Designing a minibinder for a syntaxin N-terminal domain-containing protein

The target is a syntaxin N-terminal domain-containing protein from the NPAAA clade, possibly just one domain of it: MGALHAEEQFLHGRRKLRQAGKQIRNVIQSAYKIERRAGGLKDILGELPKREASIFRSQVSKLASEAKKEKRSLSKEISKISNYGISV

The starting binder is: MKKKKKKKKKGETEEERRRRKVFRRLFQEILALMLDALETAGRSSGKNGKRLVKIVKSASKLLINFLEFVKENEKKKK

A model of the two together, with the target as the first chain:
């Protein structure tokens, strides 16, 4: 009796984690896309004179770093969900 | 490029044309980045959406600074 209720709550929790994992994976893909675009922006900046490119270089690098940081943080969340044996 | 087709702006040097193309590419990529970030933030829920807000703010800052740079560059050319 008590074991059935605990197992039912456990299965419900697993479904919620799977749903969260899928949403997290979608956000990770977006952060990856943003990081890739920041890399492309740095390449385009290299076609400008150094003085002008330097105006934006720090902003582009910061954006790339923030996207990378968020991707790493979300990847850790995915790893936690996978450790429960939930495929995402 | 050299082949045919693309019309040059009258009075524009080759360097000015190349620079205009670079500015167009920069604008297009920054705008695409901003739109991707906005789309993802709108779809995300809870904590993940809040993390993406930081990225959207950074992309908005980059876009605004680029537009101000272009505006100031036009003034300098008089």
């Amino acid at each position: 009796m008590g074991a059935l209720h605990a197992e039912e709550q456990f299965l419900h929790g697993r479904r919620k984690l799977r749903q969260a994992g899928k949403q997290i994976r979608n956000v990770i893909q977006s952060a990856y896309k943003i990081e890739r675009r920041a890399g492309g922006l740095k390449d385009i900046l290299g076609e400008l004179p150094k003085r002008e490119a330097s105006i934006f270089r720090s902003q582009v690098s910061k954006l790339a770093s923030e996207a990378k940081k968020e991707k790493r943080s979300l990847s850790k969340e995915i790893s936690k969900i996978s450790n429960y044996g939930i495929s995402v | 490029m050299k082949k045919k087709k693309k019309k040059k702006k009258k009075g524009e040097t080759e360097e000015e044309r190349r620079r205009r193309k670079v500015f167009r590419r920069l604008f297009q990529e920054i705008l695409a980045l901003m739109l991707d970030a906005l789309e993802t933030a709108g779809r995300s829920s809870g904590k993940n959406g809040k993390r993406l807000v930081k990225i959207v703010k950074s992309a908005s800052k980059l876009l605004i600074n680029f537009l101000e740079f272009v505006k100031e560059n036009e003034k300098k050319k008089k």

All structures and outcomes here are model predictions, not experimental results.

What does R51->N do in the binder's second helix? The mutant ranks better than the start and becomes the running best. The starting design has no reliable placement on the target, whereas N51 rests against the target's E70 and hydrogen-bonds to it. A compact polar side chain may fit here more easily than a long arginine.

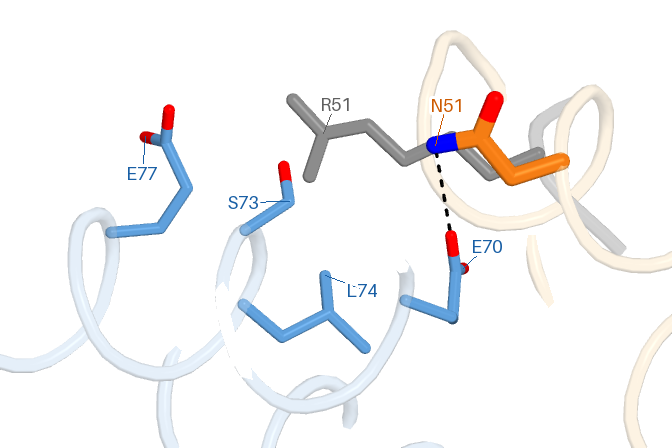
R51->N near the target's E70, S73, L74 and E77, with the old side chain gray, the new one orange and target residues blue. Each close-up shows one of several predicted models, with close polar atoms joined by dashes; a bond that most other predictions lack is treated as absent in the text.

How does E29->K fare in the first helix? Predicted binding is weaker, and the change is dropped. E29 forms a salt bridge with the target's R37 and lies against its L41 and I44. With lysine, the binder cannot be placed reliably, probably because attraction to R37 turns into repulsion.

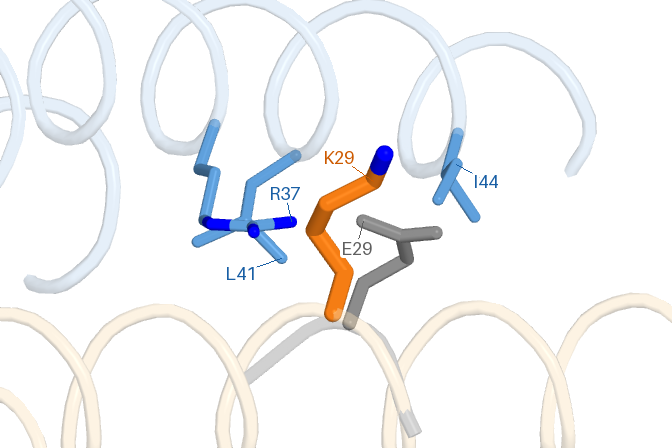
E29->K with the target's R37, L41 and I44.

What about K8->P, in a loop near the binder's N-terminus? It is predicted to be neutral, and K8 stays. Neither residue makes lasting contact with the target, which probably explains why even a backbone-restricting proline is tolerated.

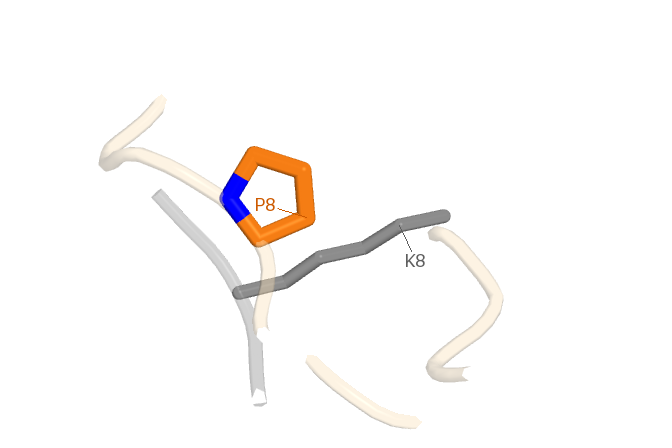
K8->P, with the old binder laid onto the new pose and no target residue close enough to draw.

What comes of R25->L in the first helix? The mutant ranks worse and is set aside. R25 leans on the target's I44, a seemingly suitable partner for leucine, yet the binding mode becomes uncertain. That contact alone does not explain the result.

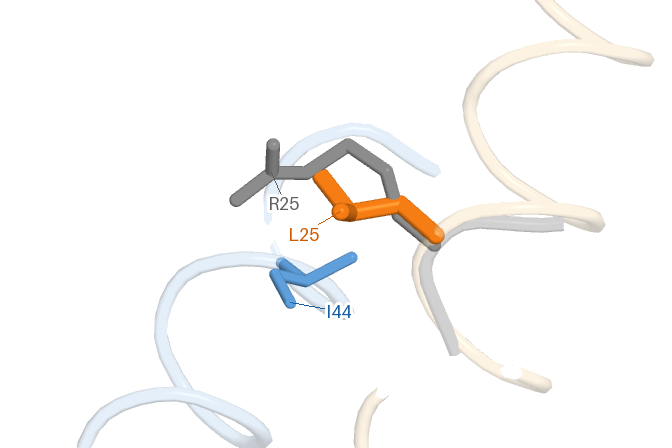
R25->L beside the target's I44.

How does F69->Y, late in the second helix, compare? It is predicted to bind more tightly and becomes the running best. The ring keeps phenylalanine's contacts with the target's E52, I55 and F56, and tyrosine adds a hydrogen bond to E52. Its hydroxyl seems well suited to a hydrophobic patch with an acidic edge.

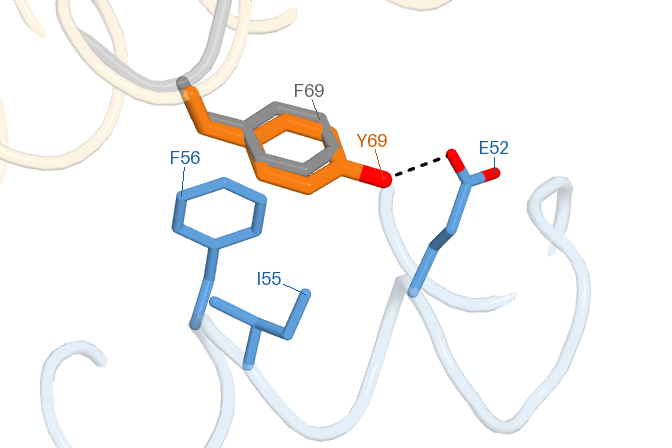
F69->Y with the target's E52, I55 and F56.

What happens with N65->E, one turn earlier? Predicted binding is far weaker, so N65 remains. Asparagine touches and hydrogen-bonds to the target's Q59, while glutamate leaves the binder without a dependable position. A negative charge may be costly so near the target's hydrophobic I55 and F56.

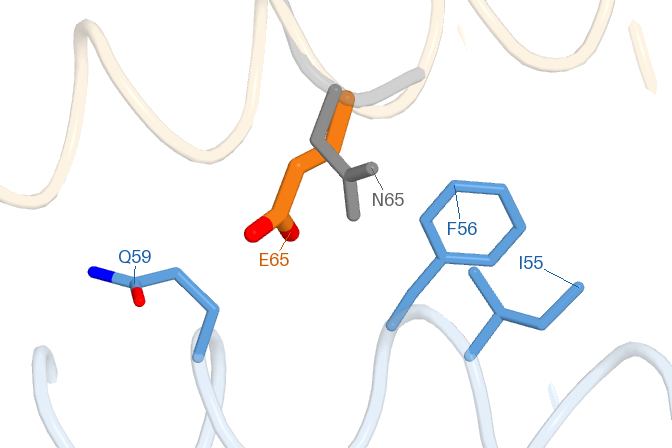
N65->E with the target's I55, F56 and Q59.

How does the first helix take E29->L? The change is predicted to be deleterious and is not kept. Leucine lies against the target's R37, G40 and L41, but gives up the salt bridge to R37 and the contact with I44. Together with the lysine mutant, this suggests that the negative charge matters here.

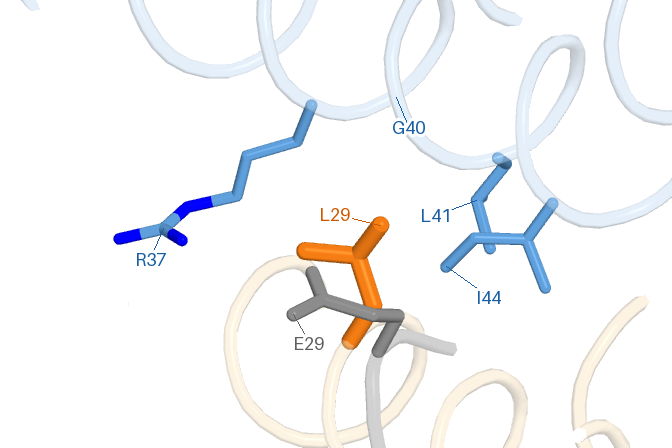
E29->L with the target's R37, G40, L41 and I44.

What is the effect of A37->F in the same helix? The mutant ranks far worse and is discarded. The binder's A37 only grazes the target's I34, and with phenylalanine no convincing complex emerges. There is probably too little room for a ring.

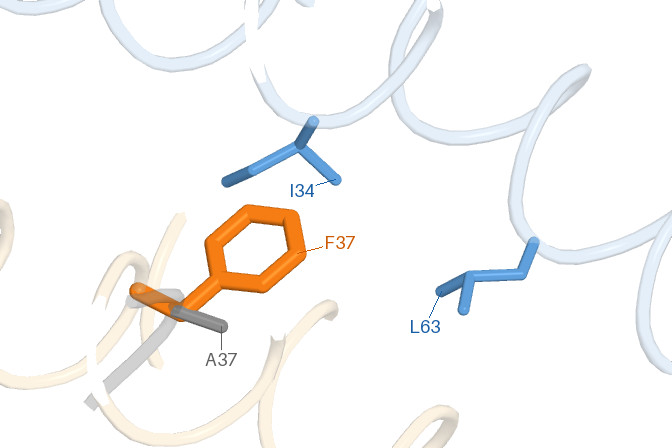
A37->F near the target's I34 and L63.

How does R19->Y/V22->F/D36->E, all in the first helix, turn out? Predicted binding is much weaker, and none of the changes is carried forward. In the running best, R19 forms a salt bridge with the target's E52, V22 sits against its E47 and L48, and D36 pairs with its K33 and R37. The mutant has no reliable placement. Lost charge at 19 or extra bulk at 22 could be responsible, but the changes cannot be separated here.

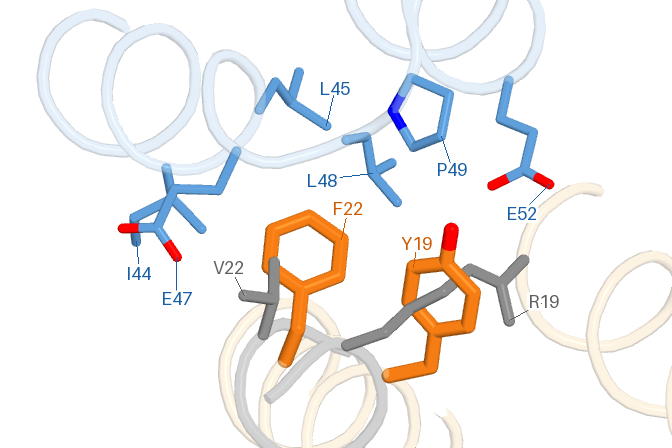
V22->F and R19->Y with the target's I44, L45, E47, L48, P49 and E52.

What does N48->H bring to the second helix? It is predicted to be beneficial, giving a new running best. N48 only brushes the target, whereas H48 hydrogen-bonds to the target's E70 and E77 and rests against S73 and L74. The larger polar ring appears to span this acidic stretch. Elsewhere, the binder's K47 gains a salt bridge to E77 and its N65 reaches the target's F56, while its L52 loses contact with V27.

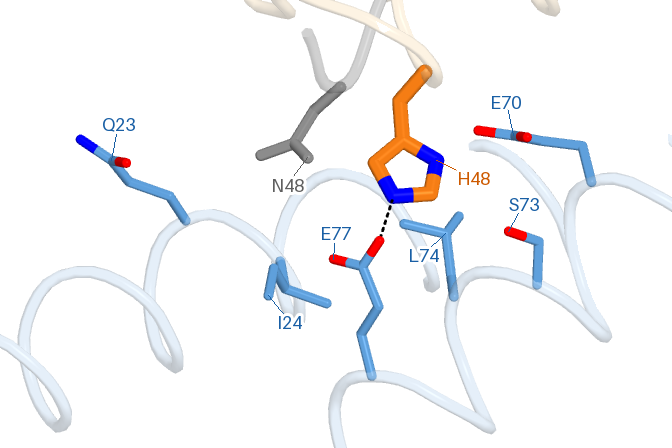
N48->H with the target's Q23, I24, E70, S73, L74 and E77.

Where does N65->S leave the design? It ranks about the same, and the running best stands. Serine keeps the hydrogen bond to the target's Q59 but no longer touches F56, while the binder's R43 gains a hydrogen bond to the target's N26. A smaller uncharged residue seems acceptable at 65.

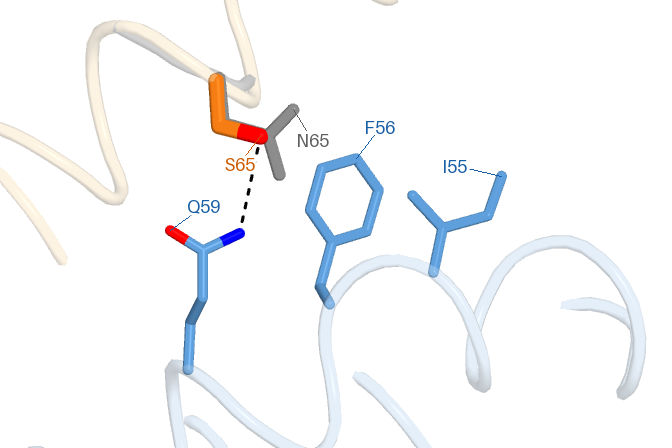
N65->S with the target's I55, F56 and Q59.

What results from R19->K/L52->F/N65->I, spread over both helices? The mutant is predicted to bind more tightly, and all three changes enter the running best. K19 preserves the salt bridge with the target's E52 and also touches P49. The binder's L52 made only glancing contacts, but F52 settles against the target's V27, A31, I34, E70 and L74. I65 gives up the hydrogen bond to Q59 while still touching Q59 and F56.

The binder's F23 and L26 also reach F56 and its R43 bonds to N26, although its R25 and I30 lose contacts. Fuller hydrophobic packing is a plausible cause, but no single change can take the credit.

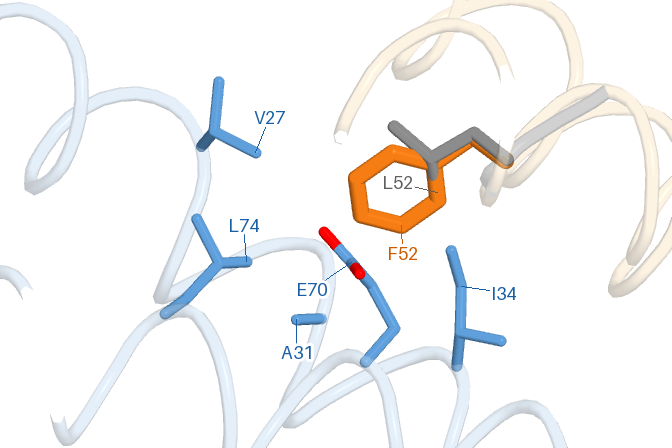
L52->F with the target's V27, A31, I34, E70 and L74.

What does D36->E do by itself in the first helix? Predicted binding is essentially unchanged, so D36 stays. Glutamate still touches the target's K33 and I34, but trades the salt bridges to K33 and R37 for a hydrogen bond to S30. This hints that the changes at 19 and 22 drove the earlier triple mutant's decline, though the background now differs.

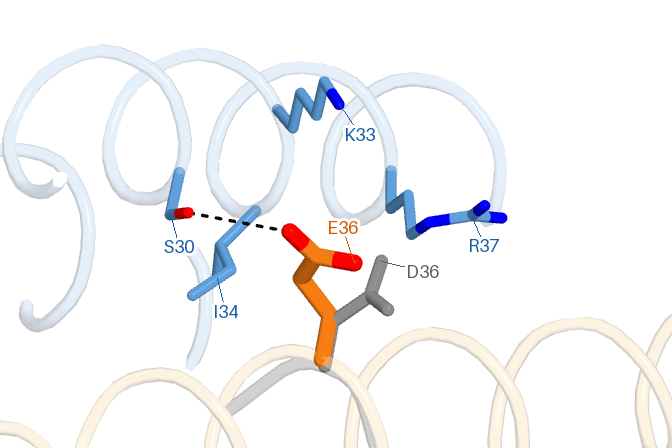
D36->E with the target's S30, K33, I34 and R37.

How does I55->M fare in the binder's second helix? It is predicted to be neutral and is not adopted. Isoleucine touches the target's E66, and the longer methionine also reaches I34, A67 and E70. Lost contacts elsewhere, including that of the binder's F52 with the target's L74, may offset the gains.

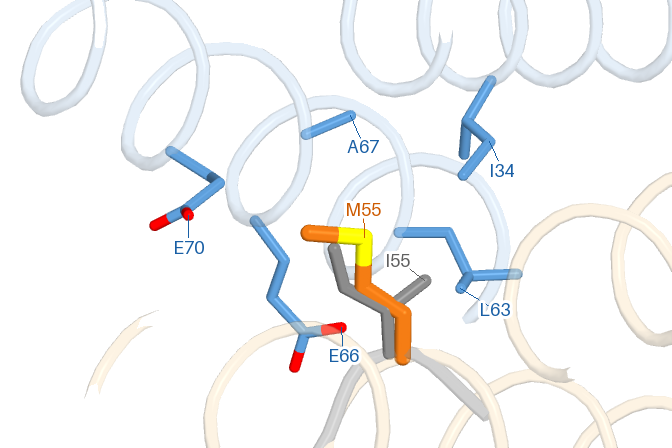
I55->M with the target's I34, L63, E66, A67 and E70.

And K54->H, next door? The ranking hardly moves, and K54 is retained. Both residues lie against the target's E66, and histidine adds a hydrogen bond to it. That bond may be worth no more than having lysine's positive charge near the acid.

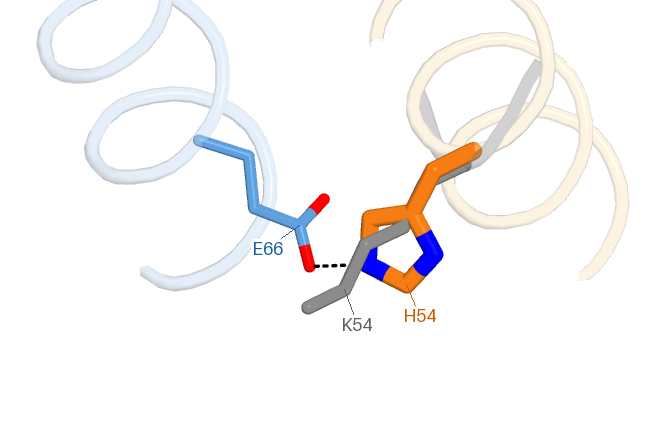
K54->H beside the target's E66.

What does A37->F do in the current running best? It is predicted to be strongly deleterious, and alanine stays. Again, a light touch on the target's I34 gives way to a complex that cannot be modelled with confidence. The same result in two backgrounds supports the idea that space is tight.

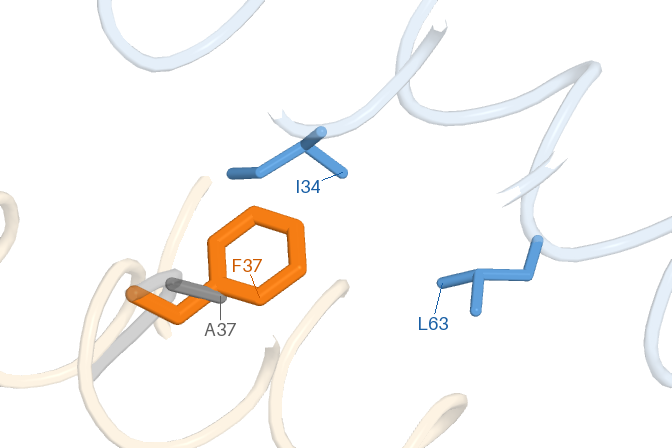
A37->F in this background, near the target's I34 and L63.

How about A32->R in the first helix? The mutant ranks level with the running best, which remains in place. Both side chains touch the target's R37, but arginine brings a like charge close to it. Its flexible, perhaps water-exposed side chain may soften the repulsion.

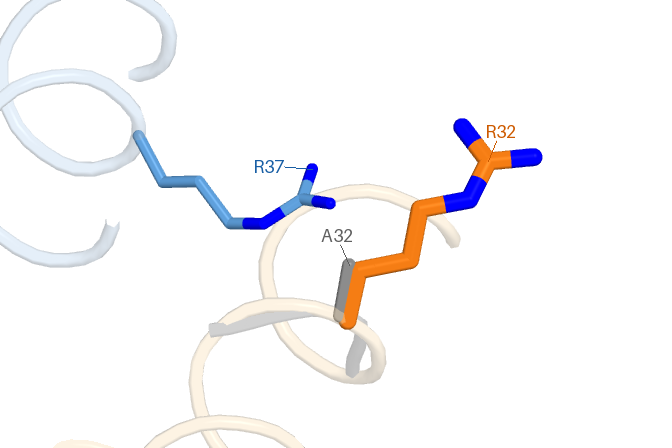
A32->R beside the target's R37.

What follows from F52->A in the binder's second helix? Predicted binding is far weaker, and the change is rejected. The ring's contacts with the target's V27, A31, I34, E70 and L74 shrink to a faint touch on E70, and the binder's R43 loses its hydrogen bonds to N26 and S30. F52 appears to anchor this end of the interface, although this does not show how much it adds over leucine.

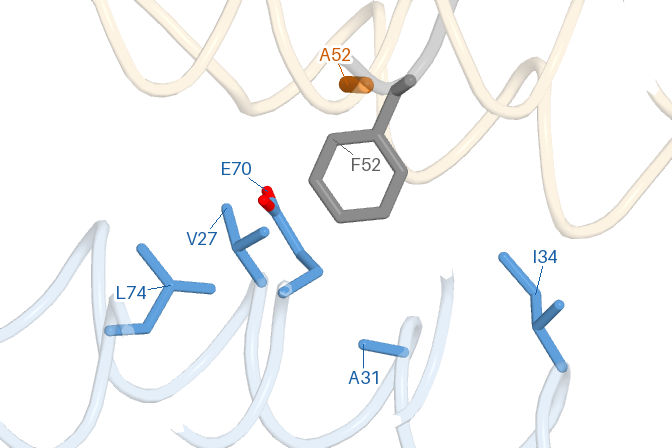
F52->A with the target's V27, A31, I34, E70 and L74.

The best design overall carries R19->K/N48->H/R51->N/L52->F/N65->I/F69->Y. It ranks far better than the start and has a confidently predicted interface. Its sequence is: MKKKKKKKKKGETEEERRKRKVFRRLFQEILALMLDALETAGRSSGKHGKNFVKIVKSASKLLIIFLEYVKENEKKKK

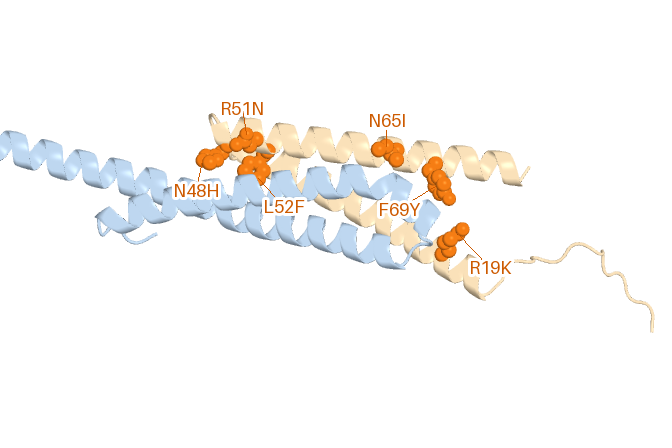
The final complex, with the target pale blue, the binder pale orange and the side chains that differ from the start as orange spheres.

What does this target want from a binder? The predictions favor a large hydrophobic residue at binder position 52, facing the target's V27, A31, I34 and L74. They also favor tyrosine at 69, touching the target's F56 and hydrogen-bonding to its E52. The binder's F23, L26, L62, I65 and F66 surround F56 too, and L33 meets the target's I34, A38 and L63, though of these only position 65 was varied.

Around these patches, the predictions favor matched polar groups: histidine at 48 and asparagine at 51 for the target's E70 and E77, and glutamate at 29 for its R37. The best design also keeps a positive charge at 19 for the target's E52, and R25, which ends up paired with the target's E47.

Binder positions 8, 32, 36, 54 and 55 tolerate the replacements tried without gaining from them, so an extra contact need not mean stronger predicted binding. The predictions argue against a bulky ring at 37, alanine at 52, glutamate at 65, leucine at 25 and loss of the negative charge at 29.